# Reading the interface of a minibinder for a DUF4258 protein

We start with a 70-residue minibinder, two strands and two helices, modelled against a DUF4258 domain-containing protein from Thermaceae.

The starting design: QKKRKRFYVYVFFGDDDESPKEILKEFIELLERYEKRFPDFGKELKEQMEEALKNGAKNVYFEITEYEEQ

The target: MAGGEEPFDFSTSQIHAWEVERIRQAFRQGRYSIEKHAFRRMMERGIRPNEVRDVVMNGAAVSKDLPGNPRDRRPGINFERTLEDDRRVRVKVSWREGYFVVTTHEVSG

Modelled complex:
């Protein structure tokens, strides 16, 4: 497989280390975006951009959402981290037109 | 004592059903409402969104400065 063009292997729900590394390399370089609905929820819930980055860089890749599910419109990889204030934050990273995009987040705790 | 971090945030507006102008106005109002939650960058981000609104931007790229406690 020629690397670098498709950032996800959606033929399997298994999360490959190279998928995670591609995402983290992009986040390390600041090459990602936040989708408008995710950004709205961040402001409403008090989740800072630095915390989103921390979840992706230092959290666990916990699941992959595959295409073809009407309720899950954005395939991607979910990352999760319990922050030092005990909030459990989950962030989904997707691919959209050449960019890794944060499209969903959850907070529990 | 405080460290300064910079983050680059690209807010992508979809091309399907919402006006970038109305979304920017909404975000400016949210930043005004929740300003205390974002003391390090909320004012800066609001100013950048106001400038984007003035210039009719359809996709915007924001620079955010955030401080850490030492």
């Amino acid at each position: 497989m020629a690397g670098g063009e498709e950032p996800f292997d959606f033929s399997t729900s298994q999360i490959h280390a190279w998928e995670v590394e591609r995402i983290r390399q992009a986040f390390r370089q600041g090459r990602y975006s936040i989708e408008k609905h995710a950004f709205r929820r961040m402001m409403e819930r008090g989740i800072r951009p630095n915390e989103v980055r921390d979840v992706v860089m230092n959290g666990a890749a916990v699941s992959k959402d595959l295409p073809g599910n009407p309720r899950d419109r954005r395939p991607g990889i979910n990352f999760e981290r319990t922050l030092e204030d005990d909030r459990r934050v989950r962030v989904k990273v997707s691919w959209r037109e050449g960019y890794f995009v944060v499209t969903t987040h959850e907070v529990s705790g | 004592q405080k460290k300064r971090k910079r983050f680059y945030v690209y807010v992508f507006f979809g091309d399907d059903d919402e006006s970038p102008k109305e979304i920017l106005k909404e975000f400016i109002e949210l930043l005004e409402r929740y300003e205390k939650r974002f003391p390090d960058f909320g004012k800066e981000l609001k100013e950048q969104m106001e400038e984007a609104l003035k210039n009719g931007a359809k996709n915007v790229y924001f620079e955010i400065t955030e401080y850490e406690e030492q």

The binder's first strand makes a backbone hydrogen bond from Y10 to target I34. Its first helix lies along a target helix, where binder F27 meets target K36, F39, R40 and M43. Its second helix touches target F39 and P49, while binder D40 and E66 form salt bridges with target R48.

Each round changes the current lead, our best binder so far. Every structure and effect here is a model's prediction, plausible but untested.

## The helices and their surroundings

Round one makes two substitutions, E to R at position 18 and I to L at position 23. Their predicted effect on binding, judged against the start, is a reduction. Binder E18 and I23 both contact target K36 beforehand, the glutamate through a salt bridge. An arginine might repel that lysine, but the variant cannot be placed reliably, so the cause stays open.

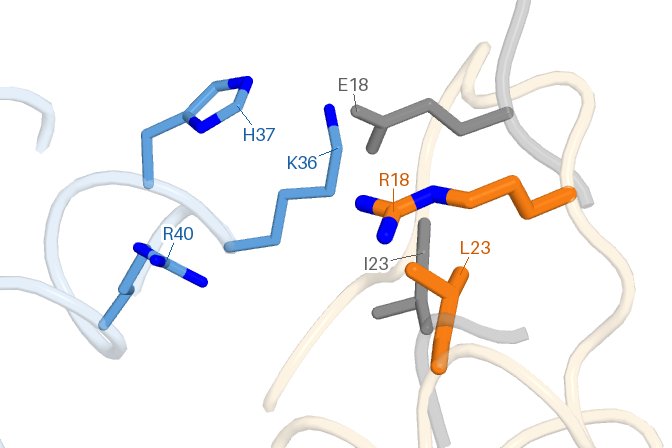
E to R at position 18 and I to L at position 23, with old side chains gray, new ones orange, and target K36, H37 and R40 blue. In every panel, a dashed line is a polar contact in that particular model; the discussion ignores those that don't recur across predictions.

After round two's L to Q at position 31 and F to Y at position 41, the binder is expected to lose affinity. The original side chains rest against target M43 and P49, respectively. Polar groups may suit these nonpolar partners poorly, although again we have no trustworthy structure to inspect.

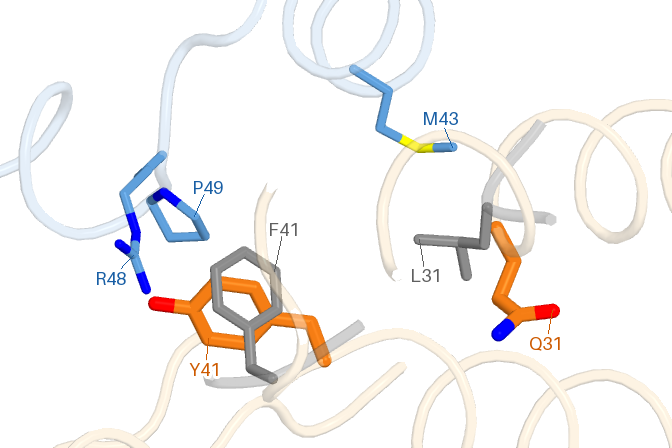
L to Q at position 31 and F to Y at position 41, beside target M43, R48 and P49.

Round three brings G to V at position 14 and I to V at position 64, and predicted binding is about preserved. Binder V14 grazes target R96, while position 64 gives up a faint touch on target P49. Both contacts look marginal, and we keep the starting design.

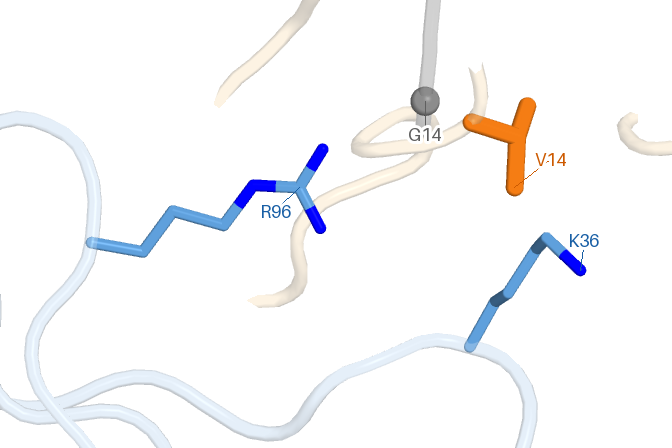
G to V at position 14, near target K36 and R96.

## The binder's tail and strands

In round four, with Y to E at position 67 and E to I at position 69, computed binding strength grows. Neither old residue holds a steady contact. Now the backbone of binder E67 hydrogen bonds to target N50, and I69 lies against target N50, E51 and D54. Removing a negative charge beside two acidic residues plausibly helps, but we cannot divide the credit. Both substitutions enter the current lead.

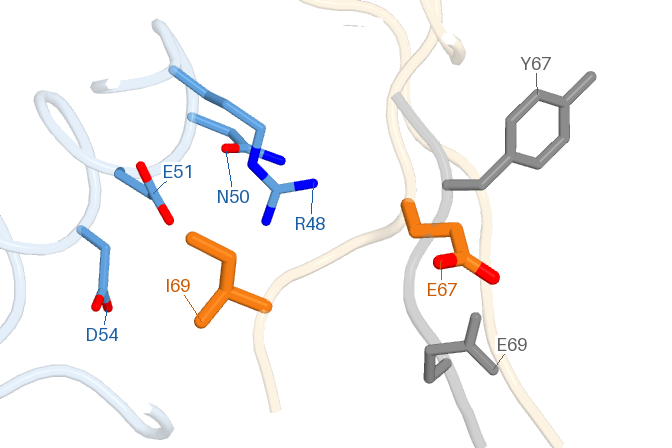
Y to E at position 67 and E to I at position 69, near target R48, N50, E51 and D54, with the old binder overlaid on the new pose.

Round five tries V to F at position 9 and Y to R at position 61. According to the prediction, this variant binds far better than the current lead. In that lead, binder V9 touches target F39 and P49; phenylalanine keeps both and also reaches target I34, apparently filling a hydrophobic patch more fully. Position 61 has no steady target contact either way, though an indirect contribution is possible. Binder D15 also gains a salt bridge to target K36. We carry both substitutions forward.

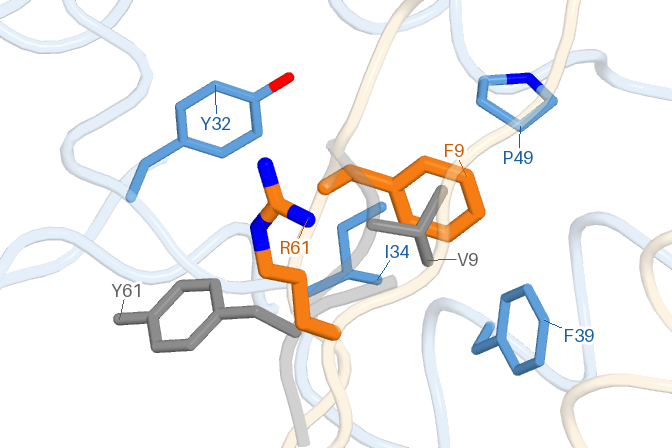
V to F at position 9 and Y to R at position 61, with target Y32, I34, F39 and P49.

Introduced in round six, Y to T at position 10 and F to H at position 38 are a predicted setback for binding. Threonine keeps the backbone bond to target I34 but loses contact with target S33. Histidine keeps target R48 but lets go of target M43 and G46. The smaller side chains probably cover too little surface, and we take neither.

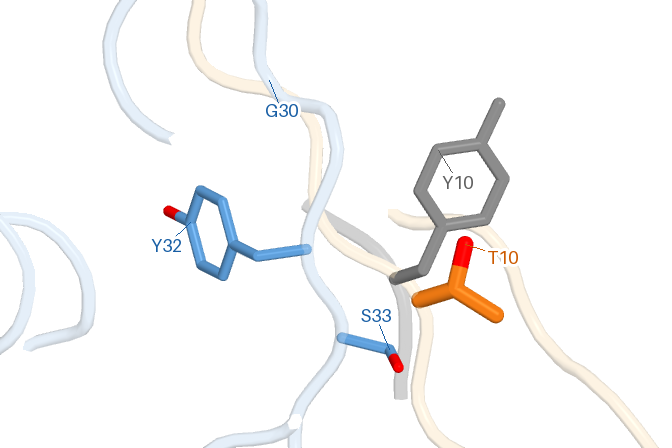
Y to T at position 10, beside target G30, Y32 and S33.

Round seven pairs Y to P at position 8 with Y to T at position 10. The modelled effect on binding is a large reduction. Position 8 trades a light touch on target G30 for one on target Y32, and threonine retains the contacts with target S33 and I34. Binder D15 switches from target K36 to R96, coming close to the like charge of target E97. These shifts do not clearly explain so large a loss.

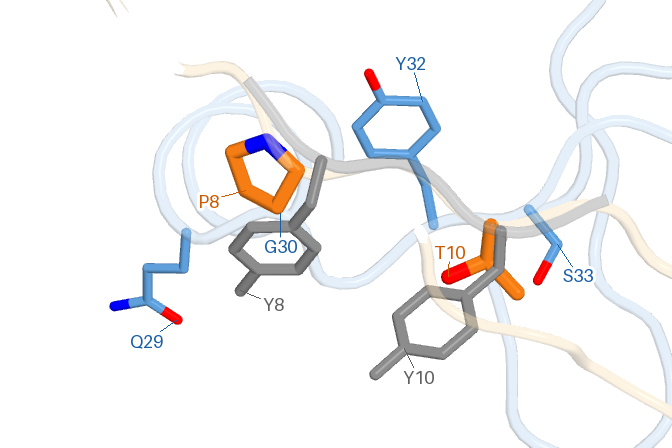
Y to P at position 8 and Y to T at position 10, with target Q29, G30, Y32 and S33.

After round eight's Y to P at position 8 and F to E at position 12, we expect a large loss in affinity. Yet proline settles against target G30, and glutamate, replacing a ring that only brushes target I34 and K36, gains a backbone bond to I34 and a salt bridge to target R96. Elsewhere, binder D15 loses target K36, and binder E66 loses a hydrogen bond to target N50. New local contacts evidently do not guarantee a better interface.

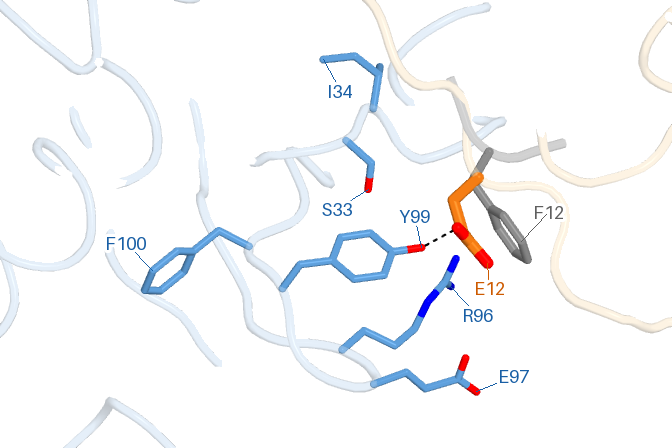
F to E at position 12, among target S33, I34, R96, E97, Y99 and F100.

## The target's loops and the binder's first strand

For round nine's variant, Y to F at position 34 with E to D at position 66, predicted binding strength shrinks. Position 34 keeps target E44 but loses target M43. Aspartate preserves the salt bridge to target R48 but drops the hydrogen bonds to target N50, perhaps because it is one carbon shorter. The current lead stands.

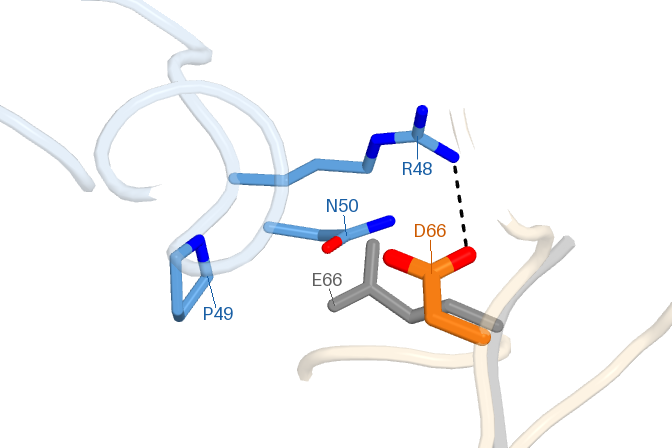
E to D at position 66, beside target R48, P49 and N50.

Round ten combines Y to P at position 8 with Y to S at position 10. The model has it binding far worse than the current lead. Proline skims target G30 and Y32, and serine keeps the tyrosine's contacts with target S33 and I34, while binder D15 loses target K36. Every variant so far with a small residue at position 10 fares worse, suggesting the ring matters, though none changes it alone.

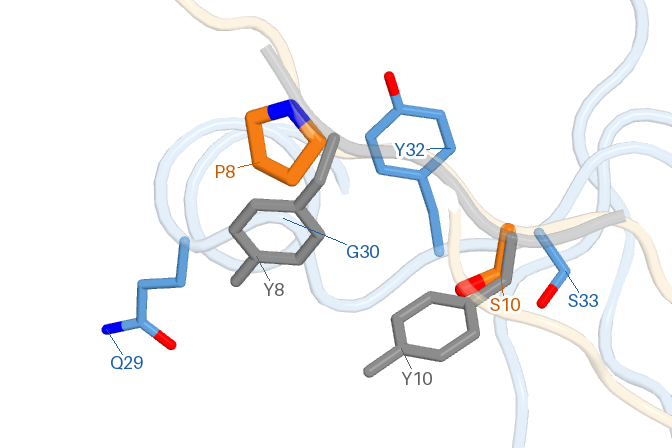
Y to P at position 8 and Y to S at position 10, with target Q29, G30, Y32 and S33.

Introduced in round eleven, Y to P at position 8 and F to V at position 41 are a predicted improvement for binding. Proline sits more firmly on target G30 than tyrosine does. Valine releases target R48 but keeps target P49, and binder E26, L30 and L45 gain packing against target R40, E44 and F39, respectively. A smaller residue at 41 may let the helices settle closer. Both substitutions join the current lead, and we learn that proline at 8 does not by itself doom a design.

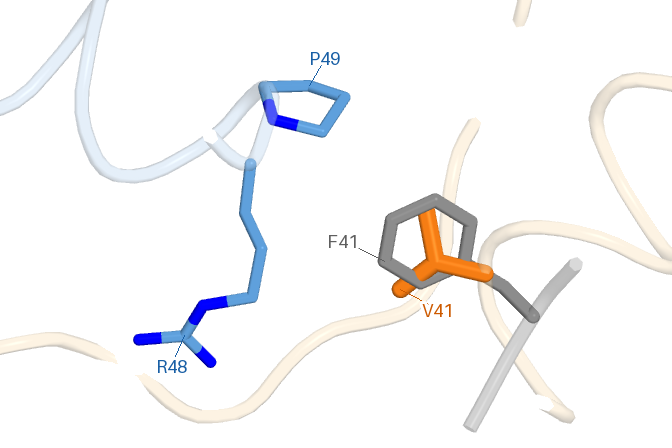
F to V at position 41, beside target R48 and P49.

## Around the target's helical face

Round twelve makes R to H at position 37 and F to M at position 62. The computed effect on binding is a large reduction. Binder R37 only brushes target R45 and G46, whereas F62 rests on target F39; neither replacement holds a steady contact. Binder F13 also loses target F39, so thinner aromatic packing there is a likely contributor.

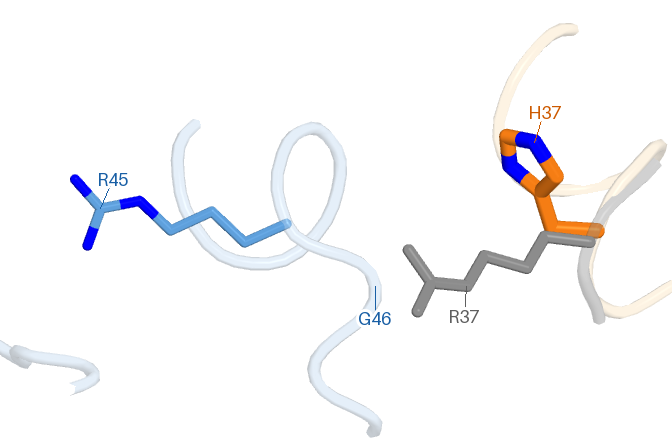
R to H at position 37, near target R45 and G46.

After round thirteen's F to Y at position 7 and L to E at position 31, predicted affinity falls steeply. Tyrosine keeps target R53 and adds target N50. Glutamate still lies against target M43, but that puts a charge on a nonpolar side chain, probably at the cost of shedding water. Binder E26 and L30 also lose packing against target R40 and E44.

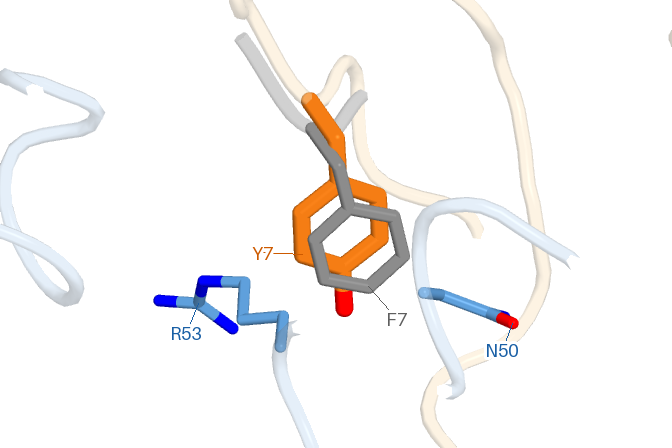
F to Y at position 7, beside target N50 and R53.

Under round fourteen's M to I at position 49 and E to M at position 50, modelled binding is essentially preserved. Neither binder position steadily touches the target before or after, which fits the result. The current lead stays.

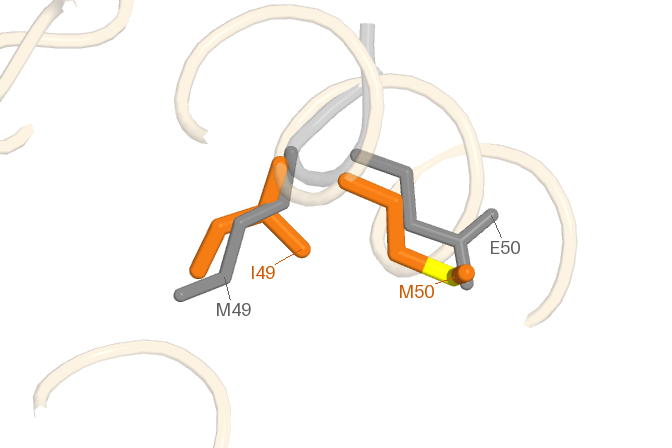
M to I at position 49 and E to M at position 50, with no target residue near enough to draw.

In round fifteen, with V to I at position 11 and I to L at position 64, expected binding strength shrinks sharply. Position 11 keeps target F39 and adds target I34, and position 64 now reaches target P49. However, binder F12 loses target Y99 and binder F13 loses target F39. The reshaped side chains may be displacing well-fitted neighbours.

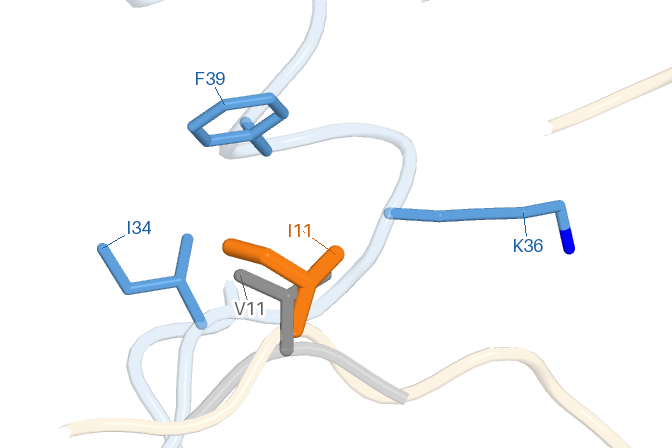
V to I at position 11, with target I34, K36 and F39.

Round sixteen tries F to M at position 27 and E to N at position 66. By the prediction, it binds far worse than the current lead. Methionine holds target K36 and F39 but loses target R40 and M43. Neutral asparagine still touches target N50, without the hydrogen bonds or the salt bridge to target R48. The whole binder shifts, plausibly because two anchors weaken together.

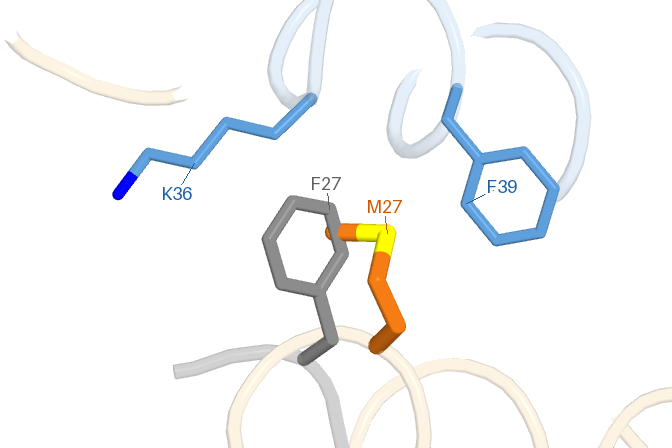
F to M at position 27, beside target K36 and F39, with the old binder overlaid on the new pose.

## The whole interface

The best design is the lead from round eleven, which also carries the substitutions of rounds four and five: QKKRKRFPFYVFFGDDDESPKEILKEFIELLERYEKRFPDVGKELKEQMEEALKNGAKNVRFEITEEEIQ

With P8, F9, V41, R61, E67 and I69, it is predicted to bind far better than the start, and its interface is modelled with confidence.

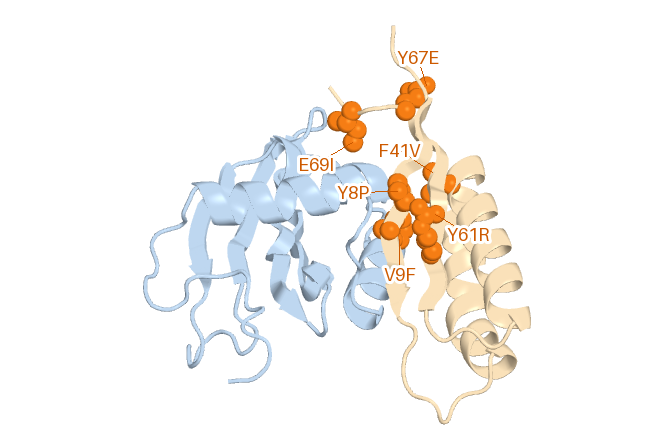
The final complex, target pale blue and binder pale orange, with side chains that differ from the start as orange spheres.

So what does this target want? Substitutions come in pairs here, so preferences at single positions are inferences. The predictions favor a binder strand that pairs with the backbone of target Y32 and I34, with aromatic residues at 9, 10 and 12. They favor hydrophobic cover for target F39 and M43, from binder V11, F13, F27, L30, L31, Y34 and F62. Against target P49 they favor a compact valine at 41, accompanied by proline at 8 on target G30. Binder E66 offers the charge and reach to engage target R48 and N50, and E67 and I69 extend the interface along the tail.

The predictions argue against polar or charged residues at 31, small ones at 10, a shorter side chain at 66, and giving up the phenylalanines around target F39. Extra bulk seems welcome only where the rest of the interface can accommodate it.